The target was the sulfur oxidation protein SoxY from Hyphomicrobiales.

Target sequence: MSLTRRHMLTRTIGTAACALALLAPKRMQAADGVQDFVWRLTGRAATPSDRLRLMMPAEFSTGYTVPMDISIDSPMTKSDHVKSVRVFAPKNPLVEVAQFHFVPERSLPRVSTRVRLAAPQHVVALAEMSDGSLLMAKAWVTVATNGCL

Starting minibinder sequence: MLTLEEVEEIIDSFGEVKEKDIEKVGEDEDSEYYNLYVKTTKGTIVIGFIYDKEEGEKKFAFYMLIQ

Modelled complex:
């Protein structure tokens, strides 16, 4: 199976420019469903933030290997860095689909990779920052159900 | 948080490396993005790094453990 997953990498990271829909501040602050999901999963309240950008195509032809780009605005110093990013797909059989760890002064605060989505859903990213804050971003992704049903 | 040296120590602590595979996962004007998959007897370690095309330098981005 390693052969099938390795070739999905040329997909359009740039189409994640649909991340423009990422920002609806007046709506995000009132979206208790996502905050409830985060609270139940982590025991913590998360803050929607432009510092954490989750870029995914709004539509993708298959759920097997959906492009995902994550960027965190951080200098990556000892005193100011992202520690980790956890990614959740609430409609997947396994809800936590990835956990990325970063190293201050050594890491670039960026991820470009692929994830499996079992259904159309909001993908949720949480970034734990060095100051203890928990940042949140979400992106809606519609995936074709051709091979994923 | 782990340094690059500590990531290497984590890889070594997983015992016997069975397979390594590197995969280009993305690219933009200035950078290429790679995942190194290290399959071991105790699981798979994924290391993400970014190659800067102009500087000729690769920089560590993240690691992830798959069990």
């Amino acid at each position: 199976m390693s052969l099938t997953r390795r070739h999905m990498l040329t997909r359009t990271i740039g189409t994640a420019a649909c991340a423009l829909a990422l920002l609806a501040p007046k709506r995000m602050q009132a979206a208790d469903g996502v905050q409830d999901f985060v609270w139940r999963l982590t025991g913590r309240a998360a803050t929607p933030s432009d510092r954490l950008r989750l870029m995914m195509p709004a539509e993708f032809s298959t759920g097997y290997t959906v492009p995902m780009d994550i960027s965190i605005d951080s200098p990556m110093t000892k005193s100011d860095h992202v520690k980790s990013v956890r990614v959740f797909a609430p409609k997947n059989p396994l809800v936590e689909v990835a956990q990325f760890h970063f190293v201050p002064e050594r890491s670039l605060p960026r991820v470009s990779t692929r994830v499996r989505l079992a259904a159309p859903q909001h993908v949720v990213a949480l970034a734990e920052m060095s100051d203890g804050s928990l940042l949140m971003a979400k992106a809606w992704v519609t995936v074709a159900t051709n091979g994923c049903l | 948080m782990l340094t690059l040296e500590e990531v290497e120590e984590i890889i070594d602590s997983f015992g016997e490396v069975k397979e390594k595979d590197i995969e280009k996962v993305g690219e933009d004007e200035d950078s290429e993005y790679y995942n190194l998959y290290v399959k071991t007897t105790k699981g798979t370690i994924v290391i993400g790094f970014i190659y800067d095309k102009e500087e000729g330098e690769k920089k560590f981005a993240f690691y992830m453990l798959i069990q």

All structures were computed, and the binding effects estimated from them have not been tested experimentally.

The first step, T3A in the binder's first helix, was predicted to strengthen binding greatly and was carried forward. Neither threonine nor alanine made steady contact with the target. Elsewhere, binder E6 and Y63 gained packing against target V103, while binder M64 lost contact with target Q99. The benefit may therefore have been indirect.

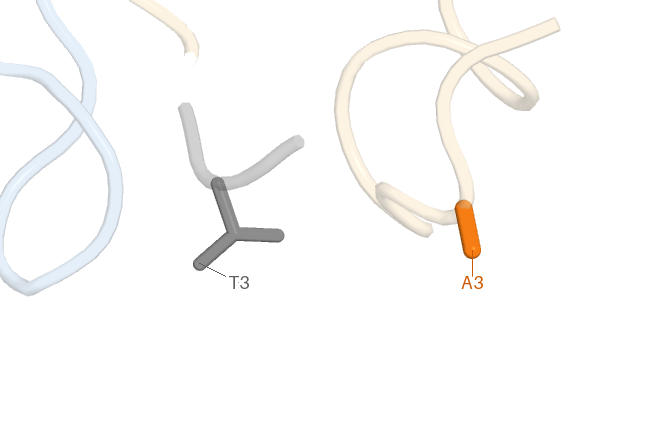
T3A with the old binder laid onto the new pose, the old side chain in gray and the new in orange; target residues, otherwise blue, are too distant to appear. In every panel, a dashed line is a polar contact in that particular model; the description keeps to bonds found in a majority of the models.

Combining V25L, F60A and F62R sharply decreased predicted affinity. In the running best, binder V25 had touched target T113, F60 had rested on target V103, R106 and S107, and F62 on target F100, F102 and V111. The variant could not be placed reliably, plausibly because it removed two aromatic rings and brought a charge to a hydrophobic patch.

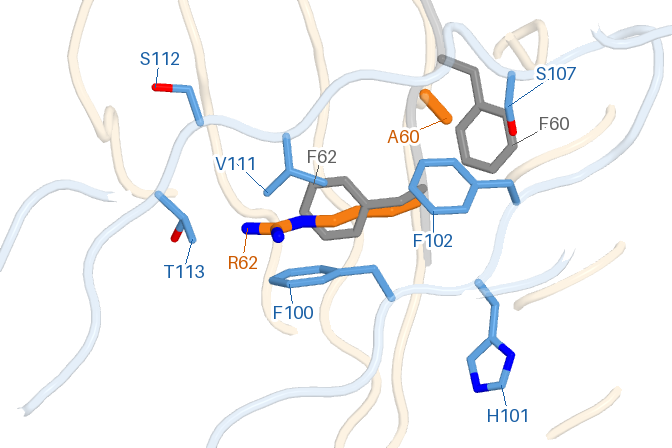
F62R and F60A laid onto the earlier pose, near target F100, F102, S107 and V111.

With S31D and Y33R in the second strand, the modelled interface improved, and both substitutions were kept. Binder D31 formed a salt bridge with target R110, where serine had made no steady contact, while binder D28 lost its own bridge to that residue. Binder Y33 had hydrogen-bonded to target R110; R33 instead paired with target D69 and hydrogen-bonded to target S112. The complementary charges may have outweighed the proximity of R33 to the likewise positive R110.

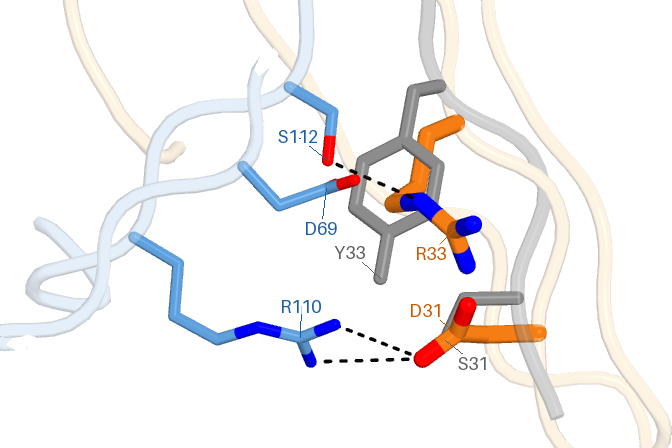
Y33R and S31D with target D69, R110 and S112.

E6D, F60L and A61G together were predicted to weaken binding. Binder D6 gained a salt bridge with target R106, but L60 lacked the phenylalanine's packing on that residue. The backbone hydrogen bonds of binder positions 60 and 61 persisted. Reduced packing or glycine's flexibility within a strand may have cost more than the salt bridge provided.

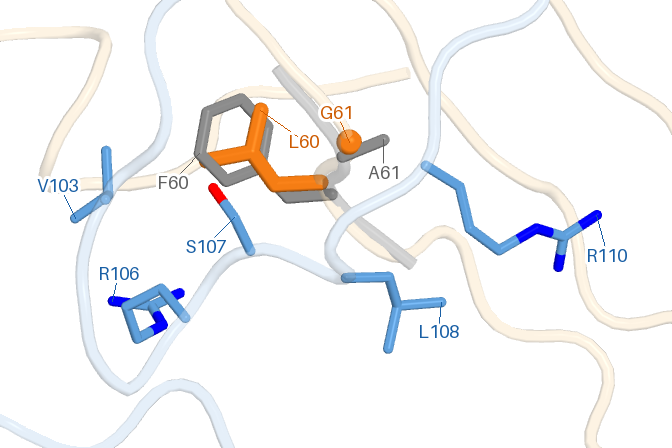
F60L and A61G beside target V103, R106, S107 and L108.

The single substitution Y63L made the design far less likely to bind, by the model. Leucine preserved the backbone hydrogen bond and packing with target H101 but lost target V103. The pose shifted, and binder V25 and R33 lost their contacts with target S112, suggesting that the tyrosine helped orient the whole binder.

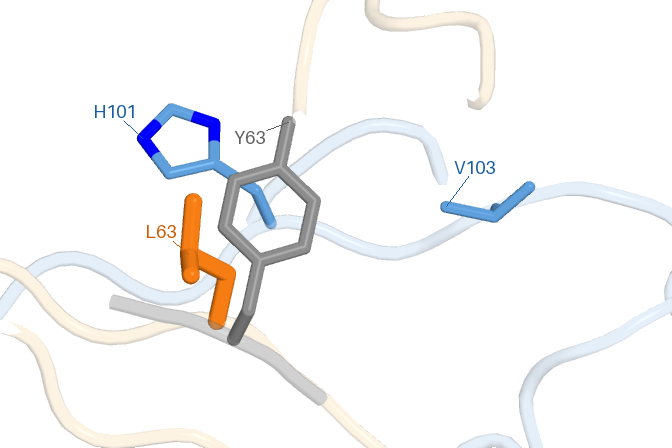
Y63L with target H101 and V103.

Predicted affinity fell steeply with A3W and Y63T. In the running best, binder A3 by now lay against target R106, and Y63 against target H101 and V103. No dependable pose emerged. Threonine may have been too small to replace the ring, or tryptophan too bulky for its site.

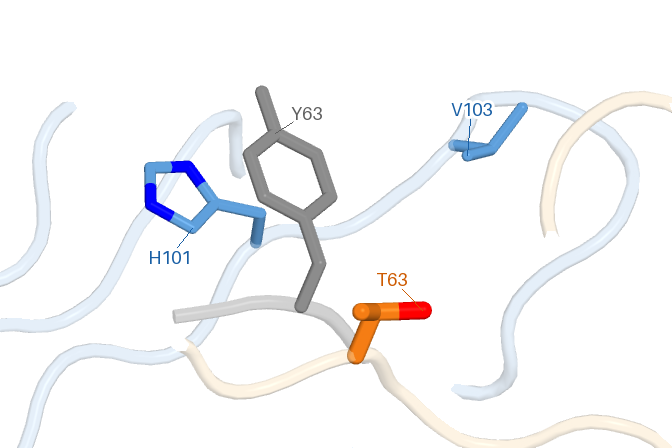
Y63T near target H101 and V103.

The modelled interface deteriorated markedly with K59Y in the fourth strand. Both lysine and tyrosine packed against target L108, so the contacts did not explain the loss.

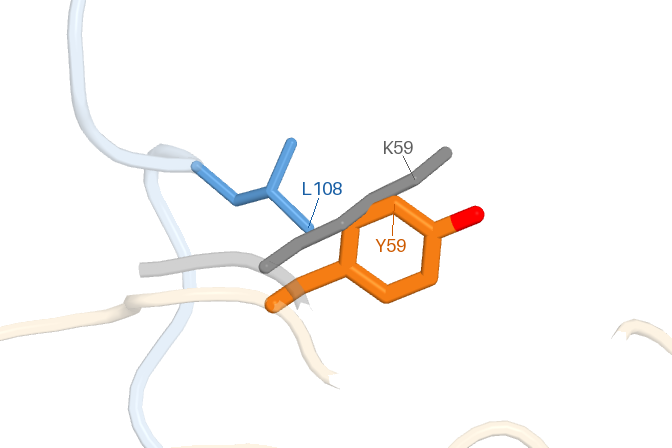
K59Y beside target L108.

M1W, at the binder's N-terminus, was predicted to weaken binding severely. The methionine had no steady target contact, and the variant had no reliable placement, which left the cause unclear.

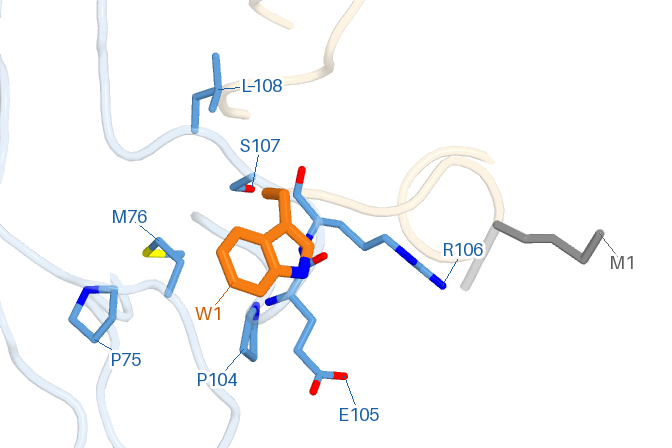
M1W laid onto the earlier pose, near target P75, M76 and P104 to L108.

The step combining A3T, D31S and K59I greatly decreased predicted affinity. The original binder residues had contacted target R106, R110 and L108, respectively, and the variant's binding mode was uncertain. Neutral serine could not retain the salt bridge to R110, a possible cause that was not separated from the other substitutions.

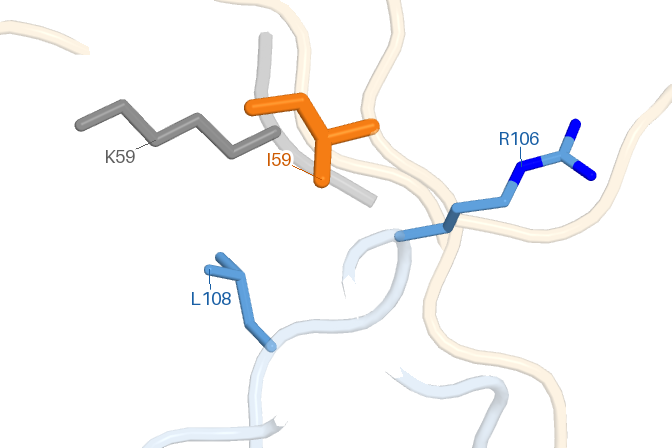
K59I with target R106 and L108.

By the model, binding became much less likely with L2F, F62V and Y63F. Binder L2 had only grazed target R106, whereas F62 and Y63 had covered target F100 to V103 and V111. The variant found no convincing pose. Valine may have underfilled the hydrophobic patch, although the lost tyrosine hydroxyl or the larger residue at position 2 could also have mattered.

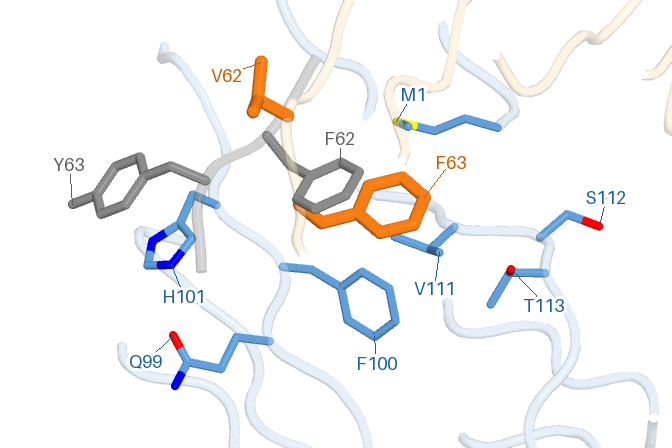
F62V and Y63F near target Q99, F100, H101 and V111.

A61L, F62H and M64N caused a large deterioration of the modelled interface. The backbone of binder A61 had hydrogen-bonded to target S107, while F62 and M64 had packed around target F100. New contacts could not be assigned with confidence, but polar histidine and asparagine probably suited this largely nonpolar surface less well.

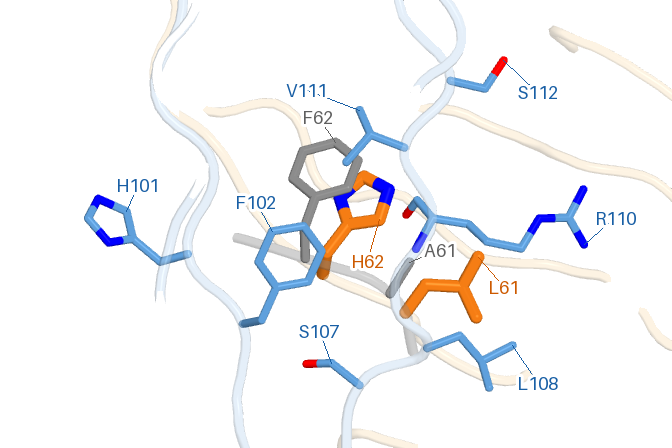
F62H and A61L near target H101, F102, S107 and V111.

Pairing F60M with A61Q was predicted to weaken binding substantially. Binder F60 had combined side-chain packing with a backbone hydrogen bond to target L108, next to the bond from A61 to target S107. The variant's position was unresolved. Losing the flat ring or enlarging its neighbour may have disturbed this close backbone approach.

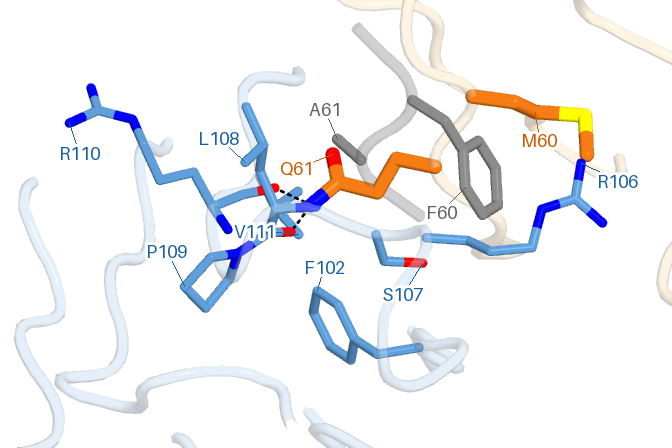
A61Q and F60M with target F102 and R106 to V111.

On its own, I50Q in the third strand produced a large decrease in predicted affinity. The isoleucine had packed against target R110, and the variant yielded no trustworthy pose. Arginine has a hydrocarbon stem as well as a charged tip, so this site may have favored a nonpolar partner over an amide.

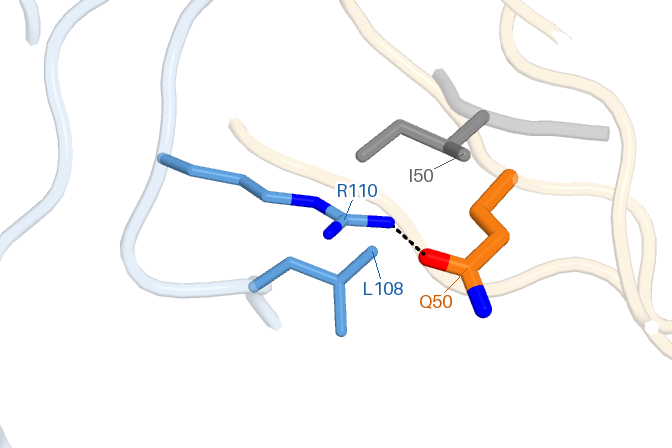
I50Q beside target L108 and R110.

E6I, M64Y and L65E increased predicted affinity and together gave the new running best. Binder I6 packed against target R106, whereas E6 had touched target V103. Binder Y64 retained contact with target A98 and F100 but not Q99, and position 65 made no steady contact before or after. Binder V25 also gained packing on target T113 and R114, as did binder N35 on T113. An aromatic partner for F100 or this broader packing may have helped, but no substitution was tested alone.

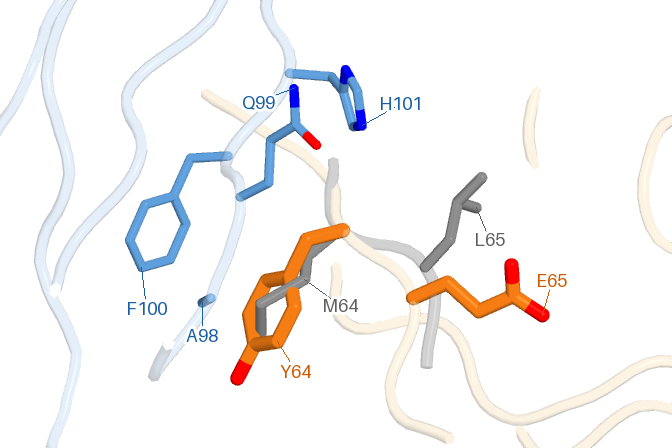
M64Y and L65E with target A98, Q99, F100 and H101.

The modelled interface deteriorated when N35L and F62Y were introduced. Binder N35 had hydrogen-bonded to target T113 and the backbone of S112, but leucine only brushed them. Binder Y62 kept the ring's packing and added a hydrogen bond to the S112 backbone, while binder V25 lost contact with target S112 to R114. The new bond apparently did not offset these losses.

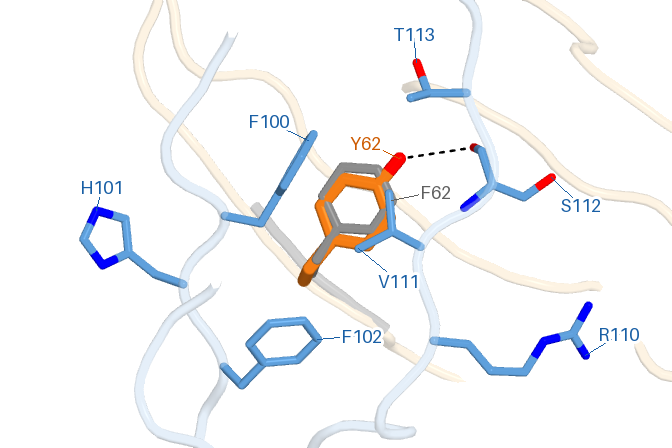
F62Y among target F100, F102, V111 and S112.

K59I with F62M left the design far less likely to bind, by the model. Binder K59 had rested on target L108 and F62 on target F100, F102 and V111, but the variant had no well-defined pose. Both replacements were hydrophobic, suggesting that shape or charge also mattered at one or both sites.

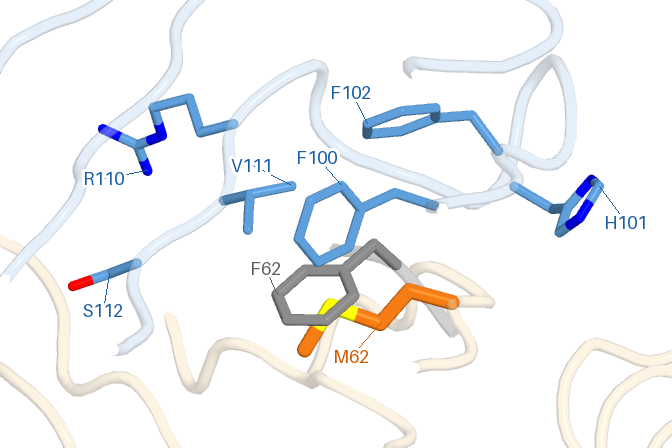
F62M near target F100, F102 and V111.

R33G, I50L and K59L were predicted to weaken binding greatly. Binder R33 had engaged target D69 and S112, I50 had packed against target L108 and R110, and K59 had shared L108. No reliable complex was obtained. Glycine necessarily removed the salt bridge to D69, though either leucine could also have contributed.

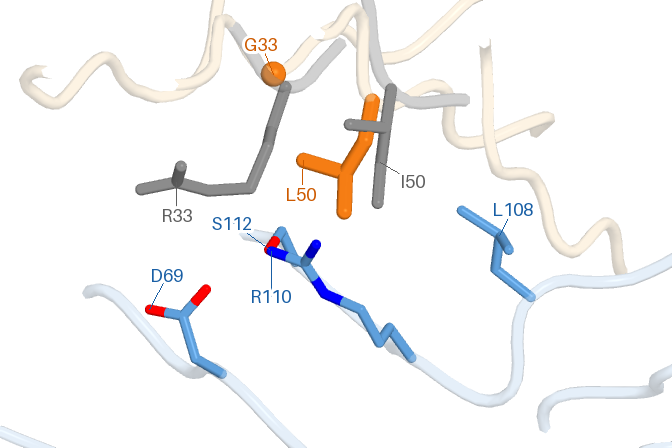
R33G and I50L laid onto the earlier pose, with target D69, L108, R110 and S112.

The best design overall carried T3A, E6I, S31D, Y33R, M64Y and L65E. Its interface was modelled with confidence, and its predicted affinity was far above that of the starting design.

Final sequence: MLALEIVEEIIDSFGEVKEKDIEKVGEDEDDERYNLYVKTTKGTIVIGFIYDKEEGEKKFAFYYEIQ

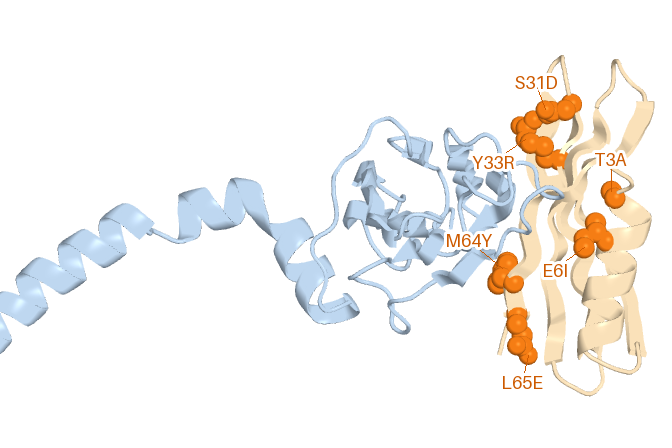
The final complex, with the target in pale blue, the binder in pale orange and side chains differing from the start as orange spheres.

Taken together, the predictions favored a binder whose fourth strand offered backbone hydrogen bonds to target H101, S107 and L108 and presented aromatic side chains. Binder F60 lay on target V103, R106 and S107, F62 on target F100, F102 and V111, Y63 on target H101, and Y64 on target A98 and F100. Beside this core, the favored design matched charges, with binder D31 facing target R110 and binder R33 facing target D69, and used the amide of binder N35 to hydrogen-bond with target S112 and T113. Nonpolar binder I6, V25 and I50 and the long side chain of K59 supplied further packing, and alanine was preferred to threonine at position 3.

Single substitutions in the binder argued against leucine at 63, glutamine at 50, tyrosine at 59 and tryptophan at 1. Every variant that replaced F60 or F62, enlarged A61, or removed the polar side chains of D31, R33 or N35 also had lower predicted affinity, although those changes always came with others. The predictions thus favored keeping the aromatic strand intact and complementing the charged and polar target residues next to it.